# Pairing a minibinder with a strand of a Bacteroides hydrolase

An exposed β-strand poses two chemical problems at once: its backbone needs hydrogen-bond partners in the right register, and the greasy side chains around it need cover from water. The site on this haloacid dehalogenase-like hydrolase from Bacteroides was such a strand, beside a hydrophobic patch with arginines at its rim.

Target sequence: MAMKYKLLVLDVDGTLLNEAKEITKRTLSALLKVQQMGVRIVLASGRPTYGLMPLAKALELGNYGGFILSYNGCQIIRAENGEVLFERRINPEMLPYLEKKARKNGFAIFTYHDDTIITNDSDNRHIRNEALLNNLKIIKEEEFPLR

Starting binder, 64 residues: MSIRIYDFPDLHIALVEADSEEDIILALRVISSDFYDFKRIDDNEYEVRDKETGETYTVTFERQ

Backbone model:
């Protein structure tokens, strides 16, 4: 029996983007055709939602009822209007404990807020590389905001 | 409720079939999260339990 909705879920960094971090013209054309055939596209990534929006726009996900799975599945977004359909958050009471444990072990900790990375270690090379890849700003915070 | 997930890990893609938007959201949560326990109830059928809320669902997994 044919089900009402058919979706194609793509890993952004493993499949969608080439080594230059670009969608090839061949890939773009194929994915637009698939959507025209009635298949909805879902972009899956560990990236923040803000970093995925340009890709969603380039693929016209909003015109074909697609979705965005950002933060490794912690958010599910309707591409058409940006509606958050599902969100899983850390219990905010755990944030002080996690921050203390990360600091004790010498790890940087960070979170995303819209177009910004908020971190306890703004000089961290991995955090700076993440900001560059996703066109994000970096703000150093001594105390992380509760979500 | 009816959900089918076809996983192609070597290609880094999955196909999902669903009967409703609620089922789509559930399927996407399952694909992308370590927060679920799975209990096999048939060769291609699993009972999926959300570890945080205790909610349960039945999903069909098929490998192509």
């Amino acid at each position: 029996m044919a089900m009402k909705y058919k979706l194609l879920v793509l890993d952004v960094d493993g499949t969608l983007l080439n080594e230059a971090k670009e969608i090839t013209k061949r890939t773009l054309s194929a994915l637009l055709k698939v959507q025209q055939m009635g298949v909805r596209i879902v972009l899956a990534s560990g990236r923040p939602t803000y970093g995925l929006m340009p890709l969603a726009k380039a693929l016209e996900l909003g015109n074909y009822g697609g979705f965005i799975l950002s933060y490794n599945g912690c958010q599910i977004i309707r591409a058409e209007n940006g509606e958050v359909l599902f969100e899983r958050r850390i219990n905010p009471e755990m944030l002080p404990y996690l921050e203390k444990k990360a600091r004790k072990n010498g790890f940087a900790i960070f979170t995303y807020h819209d177009d910004t990375i908020i971190t306890n270690d703004s000089d961290n090379r991995h955090i700076r590389n993440e900001a560059l890849l996703n066109n994000l700003k970096i703000i150093k915070e001594e105390e992380f905001p509760l979500r | 409720m009816s959900i089918r997930i076809y996983d192609f890990p070597d290609l880094h893609i999955a196909l999902v079939e669903a009967d409703s938007e609620e089922d789509i959201i559930l399927a996407l949560r399952v694909i992308s999260s370590d927060f679920y326990d799975f209990k096999r109830i048939d060769d291609n059928e699993y009972e999926v339990r959300d570890k945080e809320t205790g909610e349960t669902y039945t999903v069909t997994f098929e490998r192509q």

All structures here were computed, and every verdict on binding was calculated from those models rather than measured.

In the starting model, the binder's second strand, H12 to A18, ran antiparallel to the target stretch from K4 to D11. The binder's first helix covered the hydrophobic patch, with L28 at its center, while binder carboxylates paired with target R78 and R88. Each candidate carried a few swaps in the binder and was compared with the template, meaning the best design up to that point.

## The paired strand and its flanks

The first candidate carried H12N, E21I and S32H, and was predicted to bind less readily than the starting design, which remained the template. Binder H12 had paired with the backbone of target D11, lain against D11 and G14, and made a backbone hydrogen bond to T15. On the helix, E21 had formed a salt bridge with target R78, and S32 had grazed target L69, N72 and G73. Isoleucine cannot make that bridge, and histidine needs more room than serine, but the candidate could not be placed reliably enough to tell which change mattered.

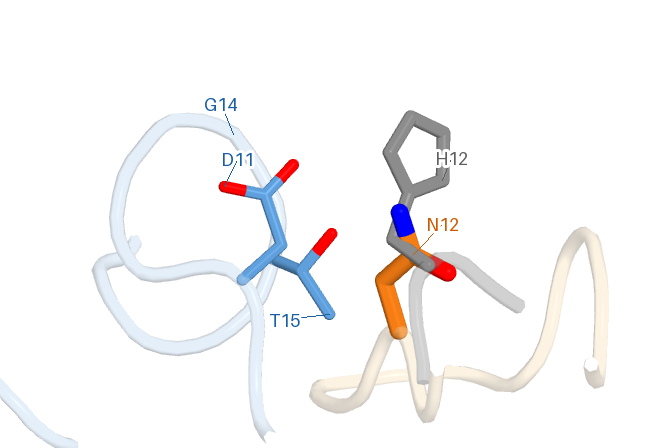
Binder swap H12N beside target D11, G14 and T15, with the old side chain in gray, the new one in orange and the target's residues in blue. Here and below, any dashes link polar atoms that lie close in one sampled model; a bond that most other predictions lack is treated as absent in the text.

With A14S, D19E and F35N, the binder was likely tighter than the template. Strand position 14 kept its backbone pairing with target V9, and loop positions 19 and 35 still lay against target M3 and R88, respectively. The contacts therefore did not explain the gain, and no single swap could be credited. All three were carried forward as the new template.

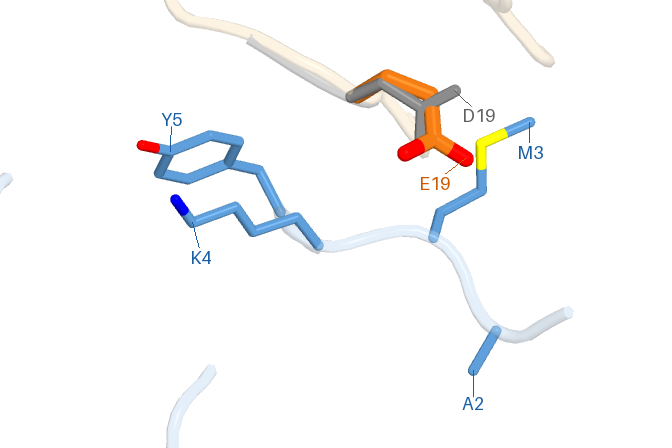
Binder swap D19E near target A2, M3, K4 and Y5.

## The loop after the strand and the helix beyond it

Next came E19F with R29E, which greatly diminished predicted binding and left the template in place. Binder E19 had touched target M3, and helix residue R29 had rested against target F86. Phenylalanine beside methionine looks reasonable on paper, as does glutamate in the neighborhood of target R88, yet no trustworthy complex emerged. Losing arginine's long side chain against the aromatic ring may have contributed.

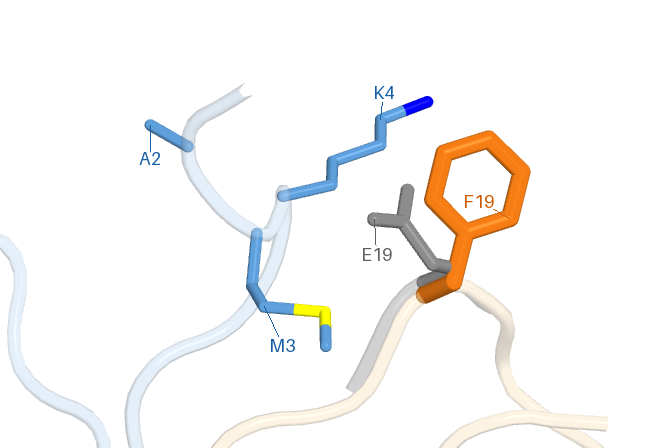
Binder swap E19F, with the variant laid onto the earlier design's pose, near target A2, M3 and K4.

Given E21L, R29Y and D34E, the binder was expected to engage the target far less readily, and the swaps were dropped. Leucine removed the charge that had paired with target R78, and tyrosine put a rigid ring where flexible R29 had met target F86. Binder loop residue D34 had no lasting partner. The binding mode became uncertain, as in the earlier candidate with a hydrophobe at 21, which hinted that the salt bridge was useful.

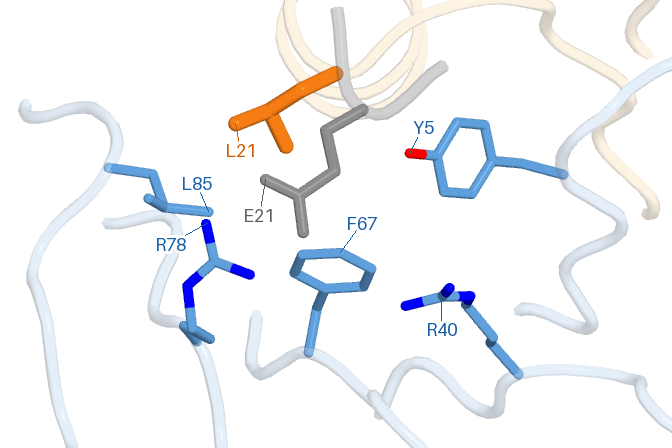
Binder swap E21L among target Y5, R40, F67, R78 and L85.

The candidate with E19K and D34E was likely looser than the template and was set aside. Binder K19 touched target M3 as glutamate had, and position 34 still made no persistent contact. A positive charge might be unwelcome near the target's lysine-bearing N-terminal segment, but that was only an inference, since the contacts showed no cause.

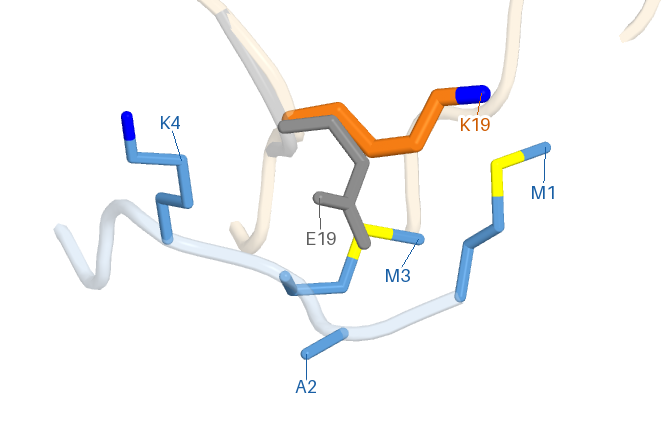
Binder swap E19K near target M1, A2, M3 and K4.

## The hydrophobic patch and the ends of the strand

V16A, E19Q and I31S were examined together. Predicted binding fell sharply, so the template stood. Binder V16 had both paired with the backbone of target L7 and covered its side chain, while E19 had met target M3 and helix residue I31 had brushed target V9. Alanine favors strands less than valine does, and serine offers little hydrophobic surface. Thinning the layer between strand and helix could explain why the model no longer settled on an arrangement.

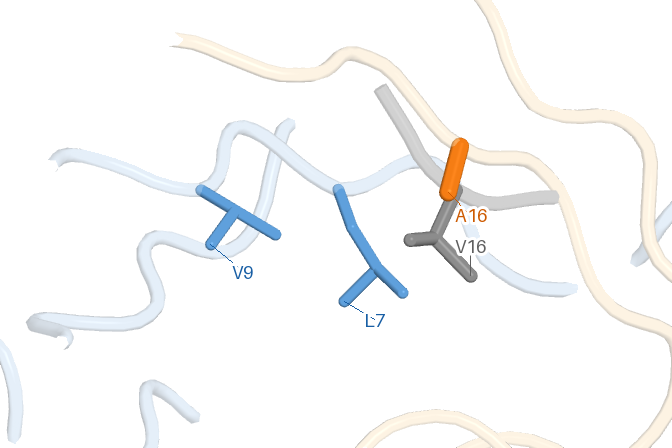
Binder swap V16A beside target L7 and V9.

Bearing L11V, L28I and R29S, the binder was modelled as binding much less readily, and none was kept. Binder loop residue L11 had made a backbone hydrogen bond to target T15, L28 had nestled among target V42, F67, L69 and I76, and R29 had covered target F86. Isoleucine branches closer to the backbone than leucine and may have fitted that pocket poorly, while serine has little of arginine's reach. With the docking uncertain, these effects could not be separated.

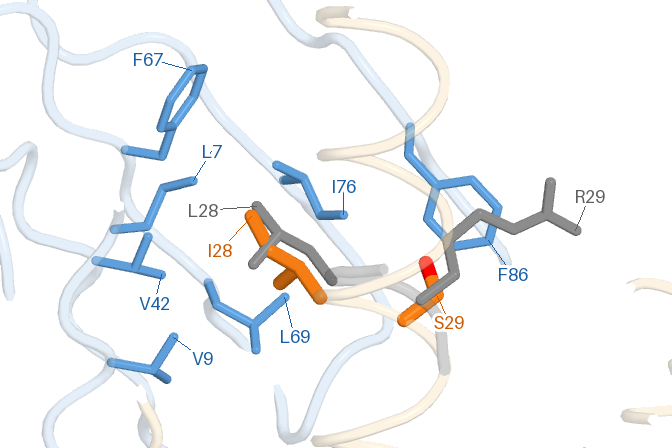
Binder swaps L28I and R29S facing target L7, V9, V42, F67, L69, I76 and F86.

L11V combined with A18F gave a binder likely far looser than the template, which was retained. These swaps flanked the paired strand, where binder L11 had bonded to target T15 and A18 to the backbone of target K4 and Y5. No convincing complex was found. A phenyl ring may have been too bulky for the close approach at 18, although valine at 11 had now appeared in two such candidates and remained a suspect.

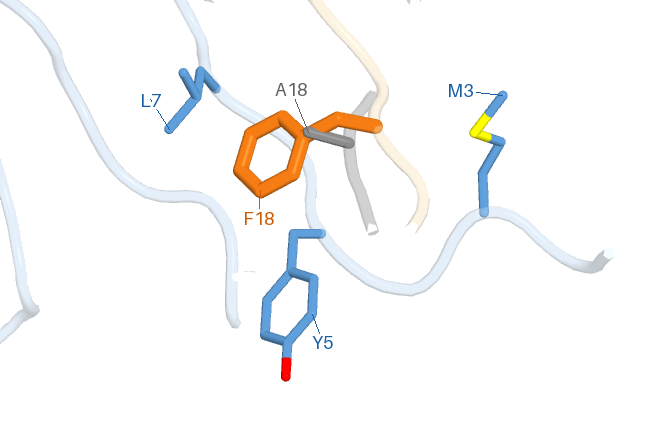
Binder swap A18F near target M3, Y5 and L7.

The following candidate introduced L28N and I31V. Computed binding was greatly diminished, and the template did not change. Asparagine put a polar amide where binder L28 had sat among target V42, F67, L69 and I76, whose side chains offer it no conventional hydrogen bonds. That seemed a likelier cause than trimming I31, which had only skimmed target V9, but the model gave no dependable geometry to confirm it.

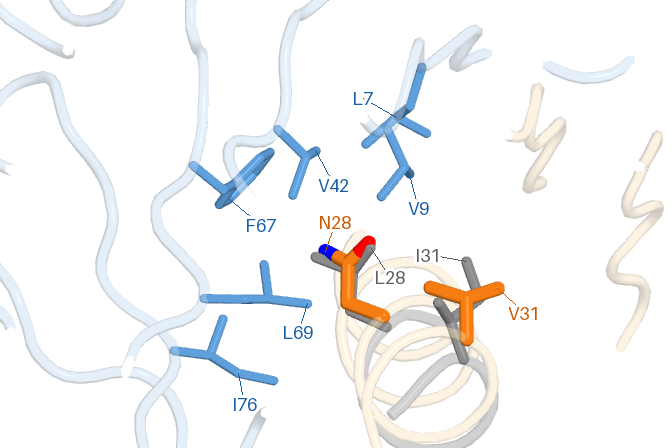
Binder swaps L28N and I31V facing target L7, V9, V42, F67, L69 and I76.

With H12Y and E19F, the binder was predicted to take hold far less readily, and both were discarded. Tyrosine enlarged the ring that had fitted against target D11 and G14, next to T15, and phenylalanine again replaced the glutamate beside target M3. The binder's position became indeterminate, as it had with the previous E19F candidate, so the tyrosine could not be blamed alone.

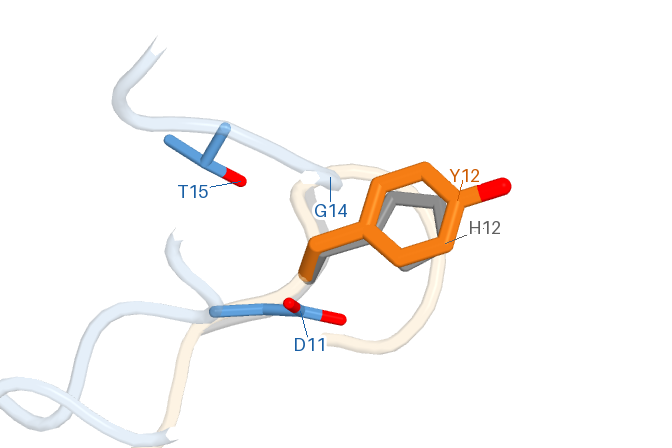
Binder swap H12Y beside target D11, G14 and T15.

## Side chains along the strand and helix

S14W with I25V made the binder likely tighter than the template. Binder W14 preserved the backbone pairing with target V9 and added side-chain contact with it, which serine had lacked in the template. On the helix, the shorter V25 still reached target L85. An indole shielding the valine was a plausible source of the gain, though the swaps were not tested apart. Both entered the template.

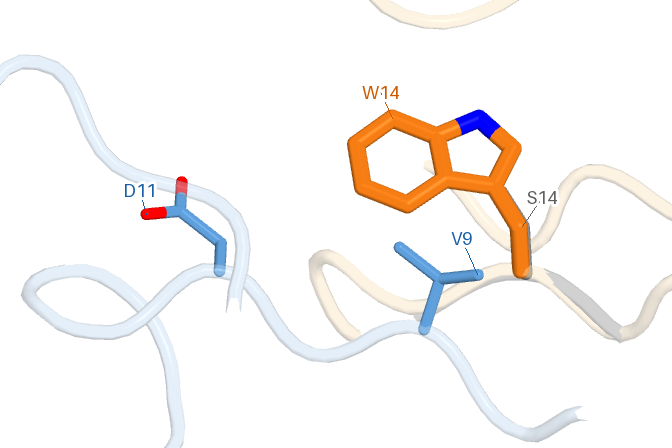
Binder swap S14W beside target V9 and D11.

L11N and H12S were then examined, and they diminished predicted binding, so neither was adopted. Binder S12 kept the backbone bonds to target D11 and T15 and added a hydrogen bond to T15, but gave up histidine's close fit against D11 and G14. Binder N11 lost the bond that L11 had made to target T15, and binder I13 lost touch with target L8. The new polar contact apparently did not repay the loosening at this end of the strand.

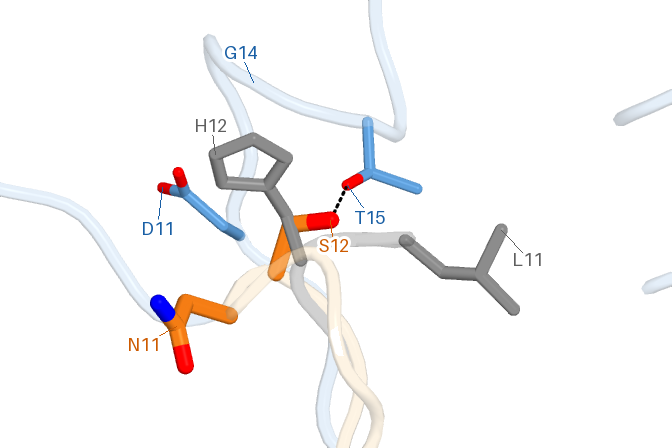
Binder swaps H12S and L11N near target D11, G14 and T15.

Carrying I24V and D43G, the binder was expected to bind more readily, and this candidate became the template. Binder V24 met target Y5, L7 and F67 just as isoleucine had, and loop position 43 had no stable contact before or after. Elsewhere, binder E21 gained contact with target F67 and L85, and binder R4 with target M3. The smaller valine may have let the helix settle closer, although an indirect effect of the glycine could not be excluded.

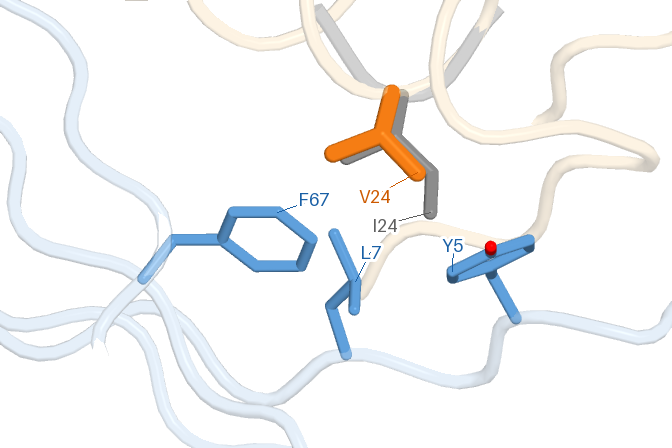
Binder swap I24V against target Y5, L7 and F67.

## The chain termini and the strand register

S2P and W14S produced a binder likely far looser than the template, which stayed as it was. Near the binder's N-terminus, P2 only grazed target M3, where serine had made firmer contact, and R4 lost M3 altogether. Binder S14 still paired with and touched target V9. Serine covers much less surface than tryptophan, so poorer burial may have added to the slippage at M3.

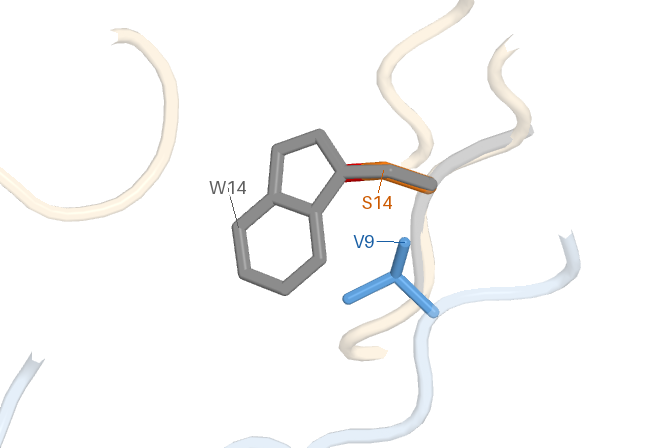
Binder swap W14S beside target V9.

The next candidate combined H12G with W14S. Modelled binding was greatly diminished, and the swaps were not carried on. The backbone bonds to target V9, D11 and T15 all survived, but binder G12 no longer lay against target G14, and binder S14 lost side-chain contact with V9. Correct strand pairing was apparently not enough to make up for the missing rings.

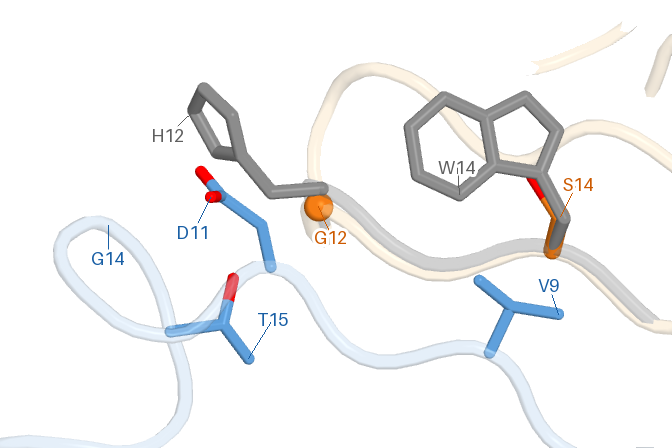
Binder swaps H12G and W14S along target V9, D11, G14 and T15.

With S2P, H12G and S20T, the binder was predicted to bind less readily, and the template held. Binder G12 again kept its backbone bonds but lost target G14. Binder P2 stayed against target M3, though R4 let go of it, and loop residue T20 brushed target Y5 as serine had. This candidate contained both S2P and H12G yet suffered less than the previous two, which pointed to their shared loss of W14 as the heavier cost.

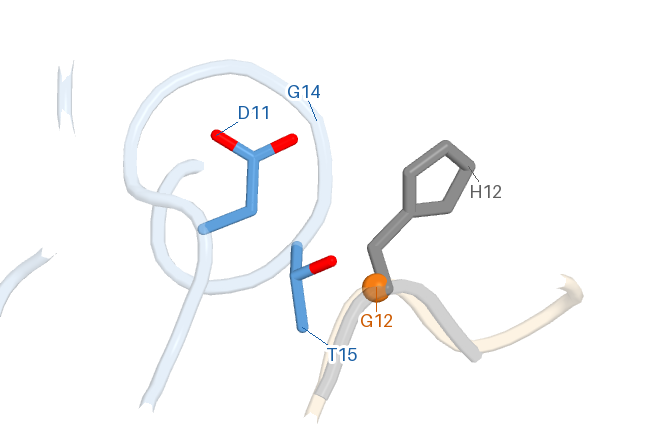
Binder swap H12G near target D11, G14 and T15.

A18D with E52M left the binder likely far looser than the template, and both were rejected. Aspartate brought charge and bulk to the spot where binder A18 had paired with target K4 and Y5, and methionine removed the salt bridge from binder loop residue E52 to target R88. Either could have unseated the binder, for which no reliable placement was found.

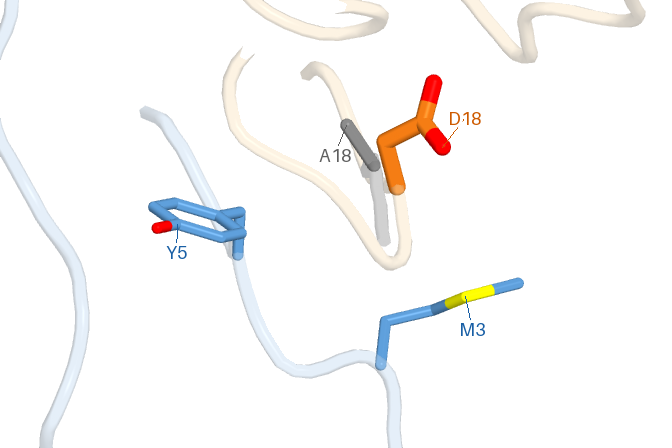
Binder swap A18D near target M3 and Y5.

## The whole interface

The best design was the template established by I24V and D43G. It differed from the start by A14W, D19E, I24V, I25V, F35N and D43G, was predicted to bind far better, and had a confidently modelled interface.

Final binder: MSIRIYDFPDLHIWLVEAESEEDVVLALRVISSDNYDFKRIDGNEYEVRDKETGETYTVTFERQ

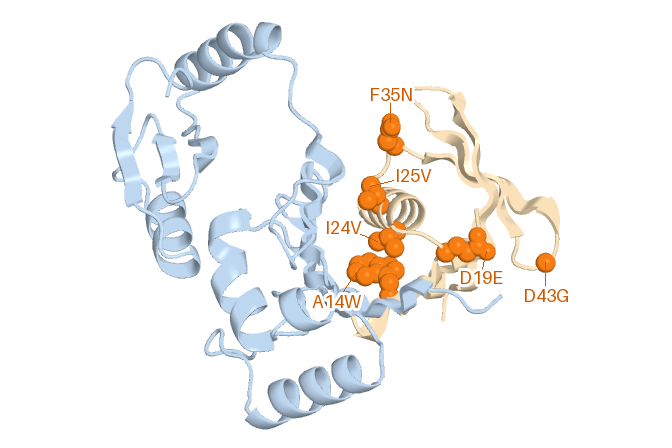
The whole final complex, with the target in pale blue, the binder in pale orange and the side chains that differ from the start as orange spheres.

Because swaps always came in groups, the preferences at single positions remained inferences. The predictions favored a binder strand paired with target K4 to D11 through positions 12, 14, 16 and 18, with side chains that also covered the target. That meant histidine at 12 against target G14, a large aromatic at 14 over V9, valine at 16 on L7 and a small alanine at 18. Binder I13 and L15 supplied hydrophobic contact around target L8, and L11 bonded to target T15.

On the binder helix, the models favored leucine at 28 among target V42, L69 and I76, accommodated compact valines at 24 and 25, and kept R29 against target F86. At the rim, they favored glutamates at binder 21 and 52, facing target R78 and R88. They argued against stripping the rings from binder 12 and 14, adding bulk or charge at 18, making the buried hydrophobes polar, or exchanging those rim glutamates for hydrophobic side chains.